The target is a MarR family protein from Occultella.

Target sequence: MTRSGSDVAQAASGPDDPELQEAIREVEIQFSNLFVHAKQLFRRRALGIHPDLSILGYRILGTVVREGALQQGHIAERLELDKAVASRTIKHLEDLGLVERAADPSDGRAFLVTASEVGRARYDAVSQRERAVLQARLTEWGVEDLHRFSDLLGRLMDGLDVRHGE

Starting minibinder: MSLSLKGLSEKVRKFLEVLYRIAYRYFTRKAKENGGKSEAEVEAEAKEVMGMFADLALELEKNQ

Structure prediction before any mutation:
């Protein structure tokens, strides 16, 4: 009885194994699908706060909710935005009543941006709802599958520091 | 590519860098298939995806 072809191929080829390369491609496809779904999820989050809120507006609001008062230029730097884009988006957030701007007492040329009471409340409610949706979905998995998934993600992150030659 | 990832652990930052590289490859491939996207547009799309995941990670760390 001969050994299975997959055992022989794995022993012989390592990184050049066509079956391994196809499996890697399948993982990359799943990340691609995740990227598409991430945009849809952020649109839903933004819509849950206000029908006119953009994904970028949602992200800026979230940044100030988590960090408190931030200079407008620091927000642009944090999110790697063009300064003009950040300024227009923050103005839009202010017009929607989701953030407030005030002159920075320590720097008269700068504005401090904070989440309004309404902006914070709506962001927290949407964030909590979306977390509950994810938790409910993960609860459908078995404990063993959750442990395996967590282990594989951890191995992916650790392995990225060790090997570059493939 | 460098992102401001203040507030995230080193392990999470490394993972987000990997997500960026995968997203950049994916959007580069889609640009070739569809034509018409510049390298700057591909980079912007990859950064947007990575930023979304960074935001989710920051939400999780705040709630711990």
């Amino acid at each position: 009885m001969t050994r299975s072809g997959s055992d022989v191929a794995q022993a012989a080829s390592g990184p050049d194994d066509p079956e391994l390369q196809e499996a890697i491609r399948e993982v990359e496809i799943q990340f691609s699908n995740l990227f598409v779904h991430a945009k849809q999820l952020f649109r839903r989050r933004a819509l849950g706060i206000h029908p006119d809120l953009s994904i970028l507006g949602y992200r800026i609001l979230g940044t100030v909710v988590r960090e408190g008062a931030l200079q407008q230029g620091h927000i642009a730097e944090r999110l790697e935005l063009d300064k003009a884009v950040a300024s227009r988006t923050i103005k839009h957030l202010e017009d929607l009543g989701l953030v407030e701007r005030a002159a920075d007492p320590s720097d008269g040329r700068a504005f401090l941006v904070t989440a309004s009471e309404v902006g914070r409340a709506r962001y927290d409610a949407v964030s909590q709802r979306e977390r509950a949706v994810l938790q409910a979905r993960l609860t459908e998995w078995g404990v063993e599958d959750l442990h395996r998934f967590s282990d594989l993600l951890g191995r992916l992150m650790d392995g990225l520091d060790v090997r570059h030659g493939e | 590519m460098s992102l401001s990832l203040k507030g995230l652990s080193e392990k999470v930052r490394k993972f987000l860098e990997v997500l960026y590289r995968i997203a950049y490859r994916y959007f580069t491939r889609k640009a070739k298939e569809n034509g018409g996207k510049s390298e700057a547009e591909v980079e912007a799309e990859a950064k947007e995806v990575m930023g979304m995941f960074a935001d989710l990670a920051l939400e999780l760390e705040k709630n711990q």

All structures and binding effects described here come from computation, not from measurement.

## Positions 52 and 62

Binder M52 nestles among target A38, K39, F42 and I55, while binder K62 grazes target V65 and R66. What does M52W/K62W do? The variant is predicted to be neutral, so the starting design remains the parent, the best design so far. W52 also reaches target R59, and W62 lies against V65, R66 and Y123, hydrogen-bonding to D124. Salt bridges lost elsewhere may offset these gains.

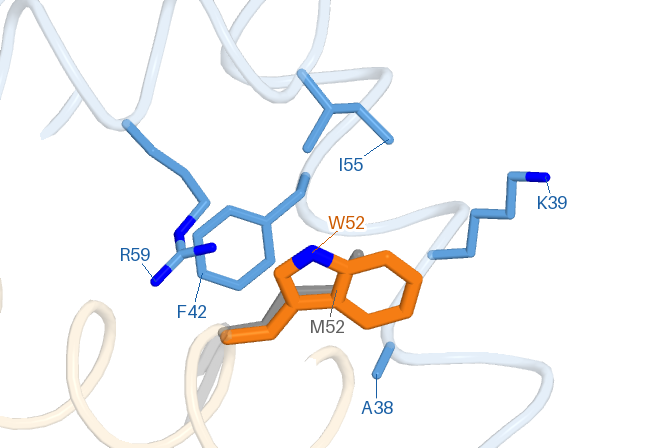
M52W beside target A38, K39, F42, I55 and R59, with the old side chain gray, the new one orange and target residues blue. In every panel, a dashed line is a polar contact in that particular model; the text goes by what most predictions agree on, which may be fewer bonds.

## Positions 19 and 56

Binder L19 rests against target F31, and binder L56 against target F42. How does L19R/L56P fare? It is far less likely to bind, by the model, which cannot place it reliably. Arginine brings charge to a greasy contact and proline disrupts helices, so either could be responsible.

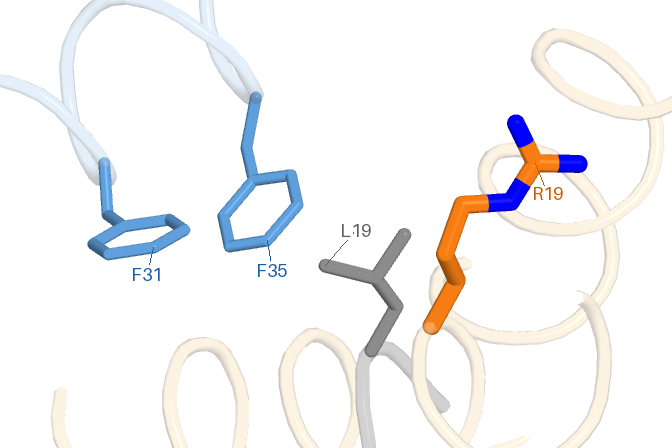
L19R with target F31 and F35.

## Positions 3 and 59

Binder L3 contacts target E80, while binder E59 forms a salt bridge with target R45 and hydrogen bonds with Y123 and S127. Does L3F/E59D change the outlook? It ranks level with the parent, which stays. F3 only brushes E80. The shorter D59 keeps Y123 and pairs with target R66 instead, so one salt bridge may substitute for another.

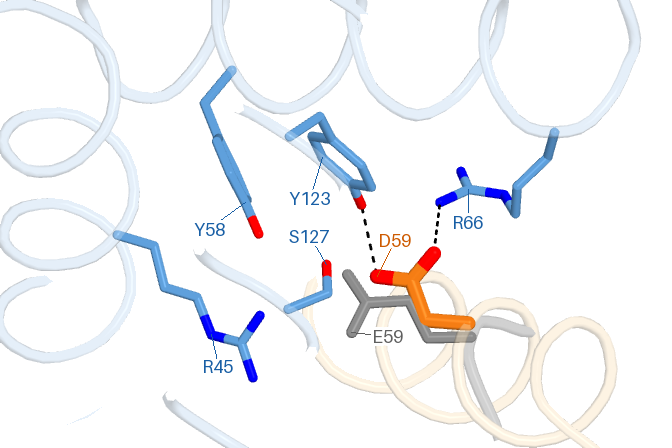
E59D among target R45, Y58, R66, Y123 and S127.

## Positions 22, 55 and 59

Binder I22 touches target F31 and F35. Binder D55 lies against target F42 and pairs with R59 and R66, near binder E59 and its polar partners. What follows from I22L/D55E/E59P? Binding is predicted to weaken sharply, and no dependable complex emerges. A helical proline is a natural suspect, though the two conservative mutations cannot be cleared.

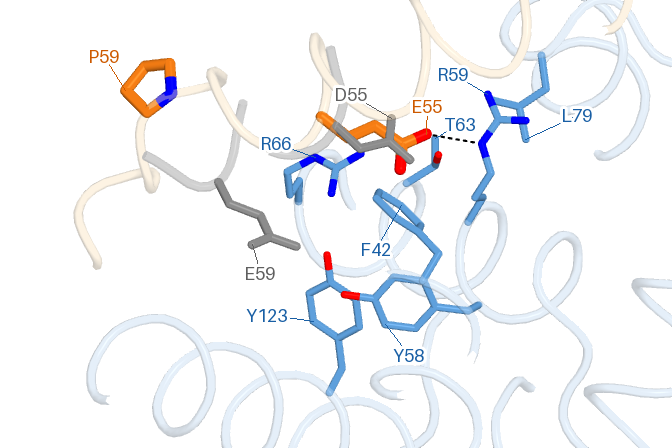
D55E/E59P with target F42, Y58, R59, T63, R66, L79 and Y123.

## Positions 3, 14 and 55

Binder L3 meets target E80, binder K14 pairs with target D161, and binder D55 with target R59 and R66. Where does L3H/K14H/D55W rank? It ranks far lower, with no trustworthy placement. Giving up salt bridges at both 14 and 55 is a plausible cause, as is crowding by tryptophan.

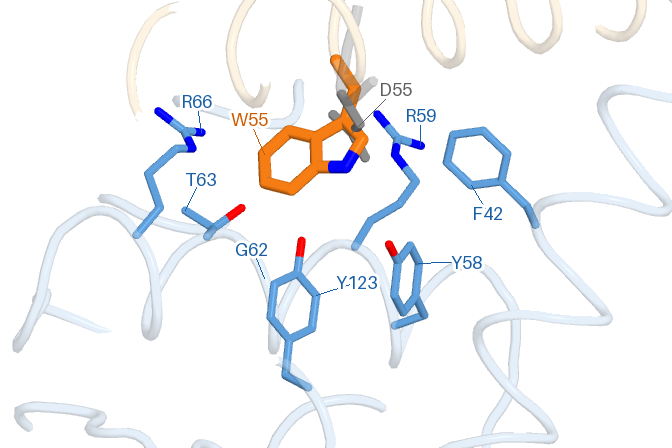
D55W amid target F42, Y58, R59, G62, T63, R66 and Y123.

## Positions 52 and 58

Binder M52 fills the site around target F42, and binder L58 leans on target R66. What is the effect of M52Y/L58H? It is predicted to improve binding and becomes the parent. Y52 keeps methionine's partners and adds target R59, H58 retains R66, and binder S4 gains a backbone hydrogen bond to target R78. Tyrosine may suit this mix of greasy and charged neighbours, but W52 reached the same residues without a gain, and neither mutation is isolated.

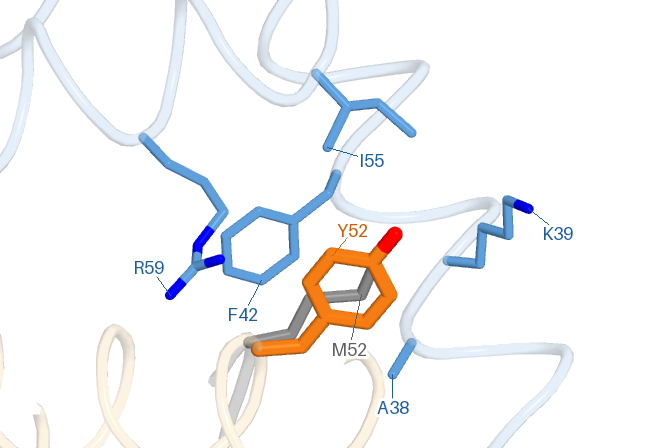
M52Y with target A38, K39, F42, I55 and R59.

## Positions 3 and 47

Binder L3 now rests on target E77 and R78, and binder K47 pairs with target E80. What comes of L3N/K47N? The model rates it about equal, and the parent is kept. N3 hydrogen-bonds to the target's E77 backbone and, through its own backbone, to E80, while N47 has no lasting contact. Gain and loss may cancel.

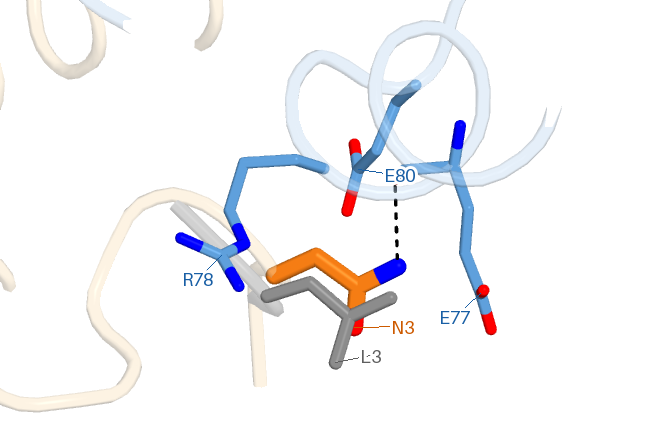
L3N near target E77, R78 and E80.

## Positions 3 and 4

Next to binder L3, S4 holds target R78 backbone to backbone. How does L3N/S4Q compare? This pair is predicted to be beneficial and is carried forward. N3 makes the same hydrogen bonds as before, while Q4 keeps the backbone link, hydrogen-bonds to target R59 and touches L79. Glutamine's reach may help anchor the loop, although keeping K47 also distinguishes this variant from the previous one.

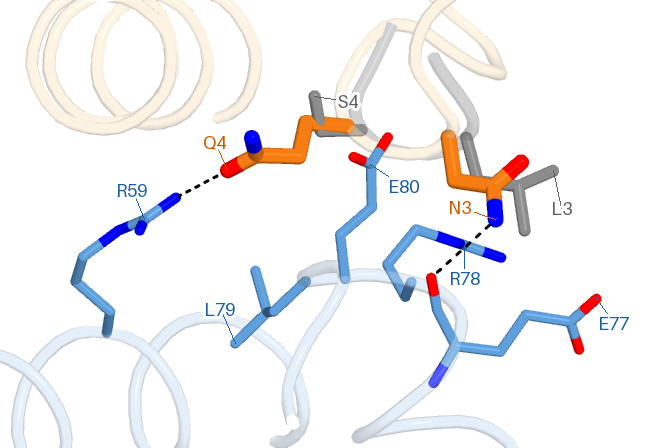
L3N/S4Q with target R59, E77, R78, L79 and E80.

## Positions 59 and 63

Binder E59 engages target R45, Y123 and S127, and binder N63 skims target R131. Does E59D/N63L shift the ranking? It is predicted to be neutral and is not kept. D59 again trades R45 for R66, suggesting that either acid fits. L63 settles against R131 with no evident benefit.

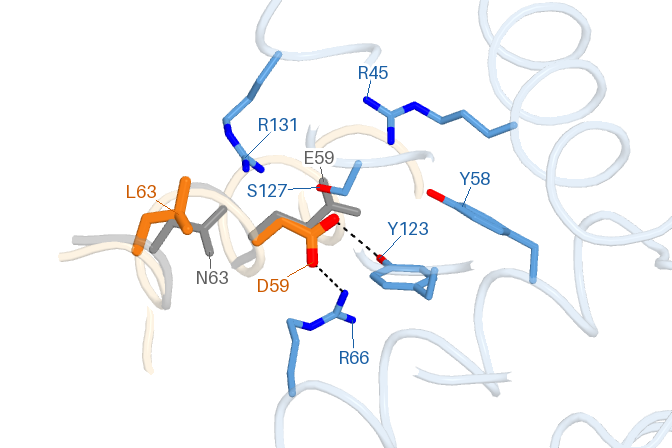
E59D/N63L with target R45, Y58, R66, Y123, S127 and R131.

## Positions 4 and 26

Binder Q4 contacts target R59, R78 and L79, and binder Y26 touches target S32. What happens with Q4D/Y26I? Predicted binding is about the same, and the parent stands. D4 forms a salt bridge with R59 but lets go of R78 and L79, while I26 adds target E28 and F31. These exchanges may balance.

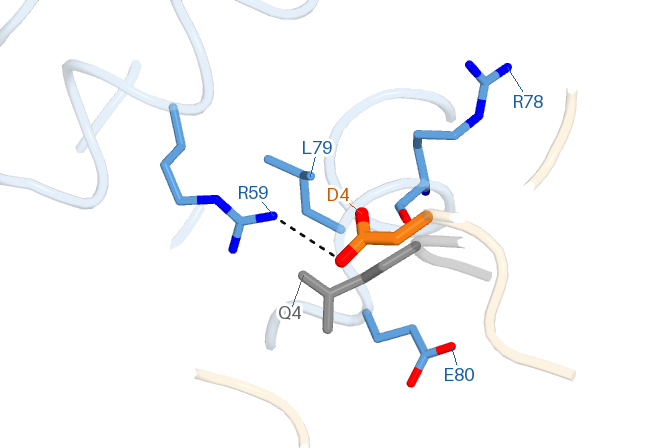
Q4D beside target R59, R78, L79 and E80.

## Positions 47 and 59

Binder K47 pairs with target E80, and binder E59 with target R45. How does the model judge K47M/E59W? It is predicted to impair binding. M47 hardly reaches E80, and W59 spreads over target Y123, S127, Q128 and R131 without the acid's polar bonds. Since an earlier variant tolerated losing K47, the missing charge at 59 is the likelier cause.

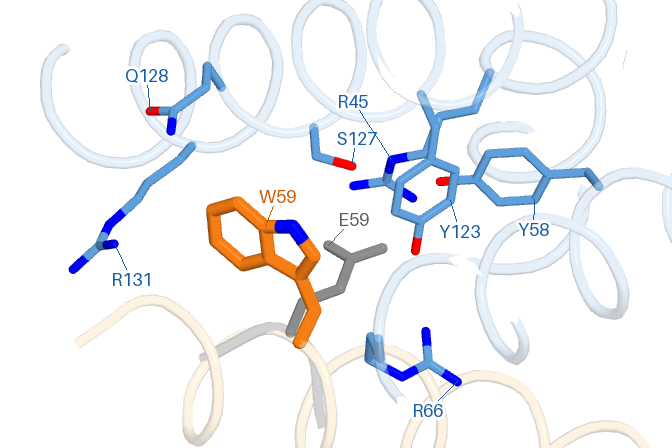
E59W among target R45, Y58, R66, Y123, S127, Q128 and R131.

## Positions 55 and 59

Binder D55 and E59 pair with target R59 and R45, respectively. What does D55S/E59W bring? It is predicted to be strongly deleterious. S55 still touches F42 and hydrogen-bonds to R59 on the target, and W59 hydrogen-bonds to target S127, but both salt bridges are gone. Neutral hydrogen bonds seem a poor substitute on this arginine-rich surface.

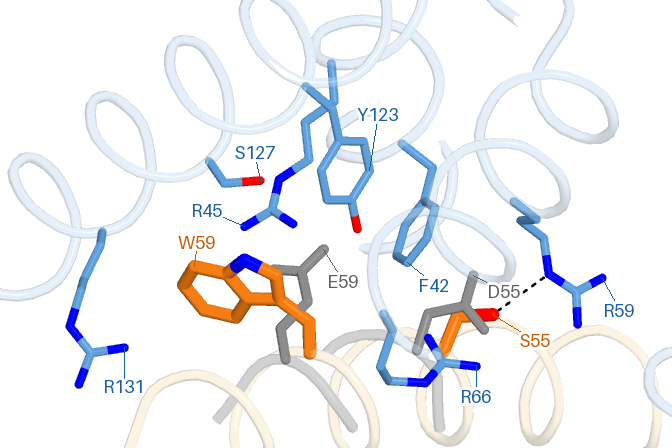
D55S/E59W with target F42, R45, R59, R66, Y123, S127 and R131.

## Positions 48 and 53

Binder E48 only just reaches target K39, while binder F53 sits against target L34 and A38. Where does E48D/F53I land? It ranks lower than the parent. D48 has no stable partner, and I53 leaves L34 and scarcely meets A38. Losing the ring's hydrophobic contact probably matters more, since E48 was only loosely engaged.

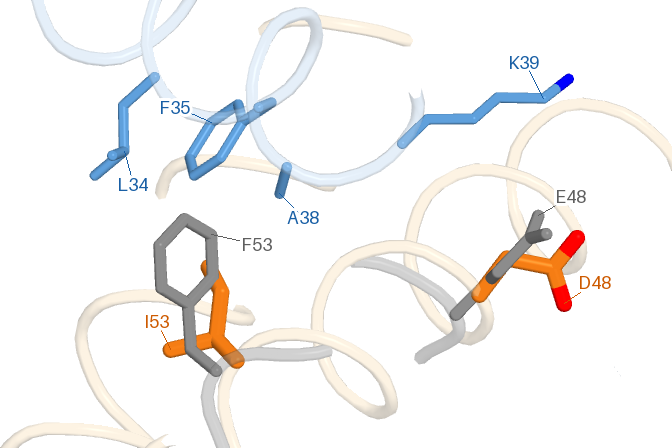
E48D/F53I with target L34, F35, A38 and K39.

## Positions 12, 26 and 60

Binder V12 makes no persistent target contact, Y26 touches target S32, and L60 grazes target R131. What does V12S/Y26L/L60A do? It is predicted to strengthen binding and becomes the parent. S12 and A60 stay off the target, while L26 adds target E28. Binder F27 now meets target F35, and binder E48 regains its salt bridge with target K39. A smaller residue at 26 may let the helix settle, but the Y26I variant made similar contacts without a gain, so the cause is uncertain.

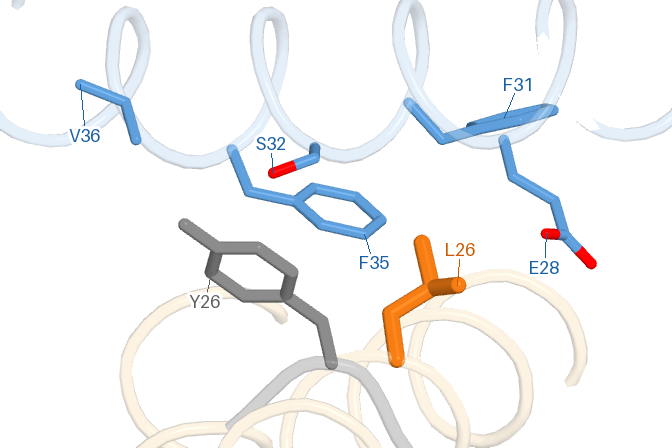
Y26L near target E28, F31, S32, F35 and V36.

## Positions 2, 14 and 16

Binder S2 hydrogen-bonds to target E80, K14 pairs with target D161, and L16 makes no regular target contact. Does S2E/K14R/L16V make a difference? None of note is predicted, so the parent remains. E2 holds E80 through its backbone, R14 leaves D161, and V16 stays uninvolved. A restored salt bridge between binder D55 and target R66 may compensate.

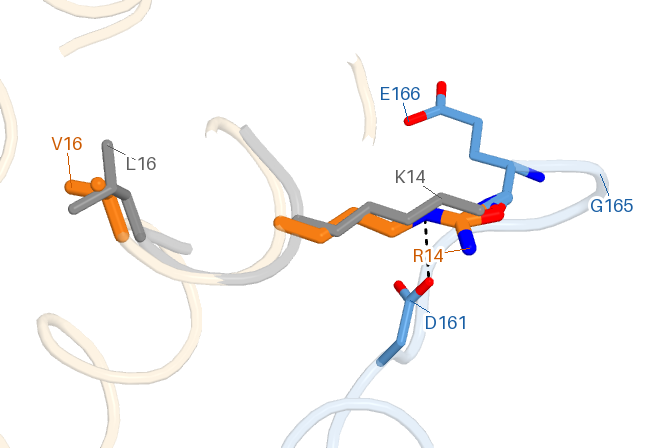
K14R/L16V with target D161, G165 and E166.

## Positions 10 and 14

Binder E10 has no steady target partner, unlike K14 with target D161. How does E10P/K14R fare? It ranks alongside the parent, which is retained. P10 stays clear of the target and R14 only brushes D161, suggesting that this salt bridge is dispensable. Proline may be tolerated because it falls near the start of the helix.

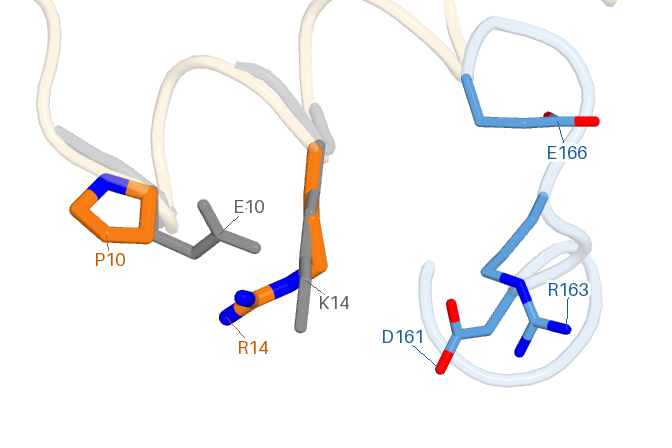
E10P/K14R with target D161, R163 and E166.

## Positions 17, 27 and 48

Binder E17 pairs with target R163, F27 touches target F35, and E48 pairs with target K39. What results from E17D/F27A/E48L? It is predicted to be neutral and is not adopted. D17 and A27 lose contact, and L48 skims target R59. Binder L26 moves onto target F35 and binder L56 gains target L41, perhaps making up the difference.

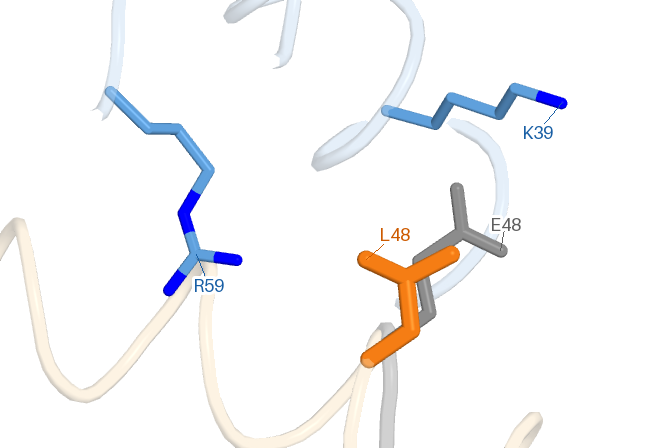
E48L with target K39 and R59.

## Positions 1 and 43

Binder M1 faintly contacts target R163, and binder E43 has no lasting partner on the target. Does M1P/E43K alter the prediction? The ranking hardly moves, and the parent stays. Neither new residue engages the target. Binder K14 and E48 lose their salt bridges, again suggesting that those matter little.

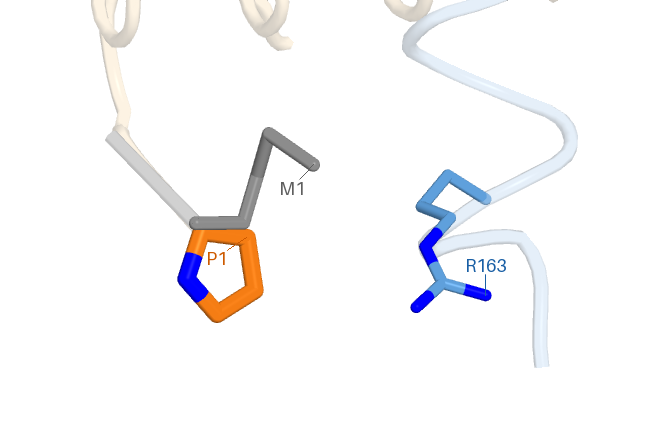
M1P with target R163.

## Positions 14, 23 and 55

Binder K14 pairs with target D161, A23 sits against target F35, and D55 contacts target F42 and R59. What is the outcome of K14S/A23L/D55G? It is much less likely to bind, by the model, and yields no reliable complex. Glycine removes the acid and loosens the helix, while leucine may crowd F35. Either could explain the drop.

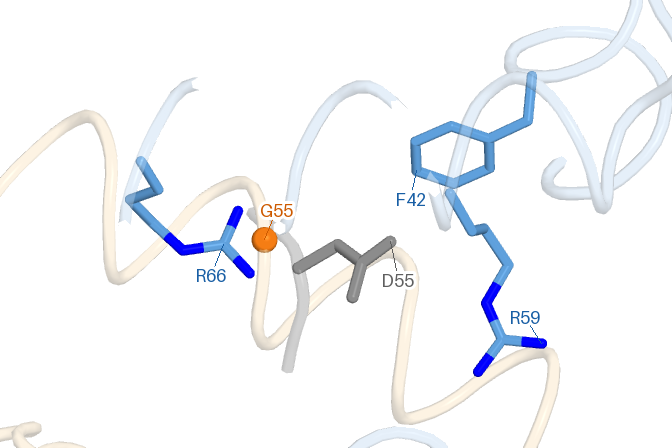
D55G with target F42, R59 and R66.

## What the predictions favor

The best design carries L3N/S4Q/V12S/Y26L/M52Y/L58H/L60A. It ranks far higher than the start, with a confidently predicted interface.

Final sequence: MSNQLKGLSEKSRKFLEVLYRIAYRLFTRKAKENGGKSEAEVEAEAKEVMGYFADLAHEAEKNQ

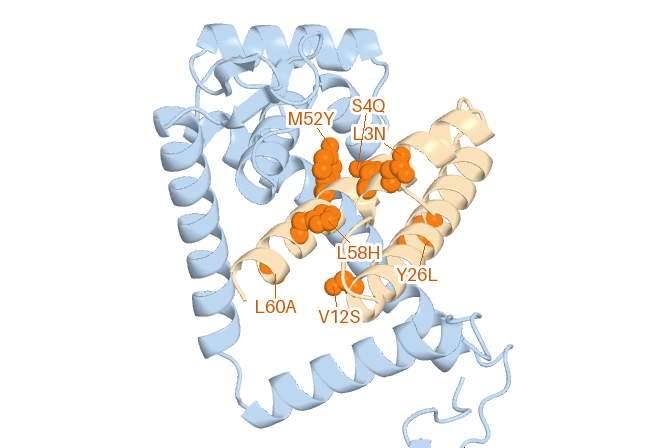
The whole final complex, with the target pale blue, the binder pale orange and side chains that differ from the start as orange spheres.

The predictions favor a hydrophobic core. Binder L19, I22 and A23 cover target F31 and F35, while binder Y52, F53 and L56 cover the stretch from target L34 to F42. The best design has aromatic rings at 52 and 53, a small residue at 23 and leucine at 26.

Beside that core, the target's arginines appear to want acids: aspartate at binder 55, and glutamate or aspartate at 59. Every variant that replaced D55 ranked far lower, though each carried other mutations. Polar N3 and Q4 on the binder suit target R59 and the segment from E77 to E80, while the salt bridges from binder 14, 17, 47 and 48 look optional.

The predictions argue against charge in the core, proline within the binding helices, a smaller residue at binder 53, and trading either key acid for bulk.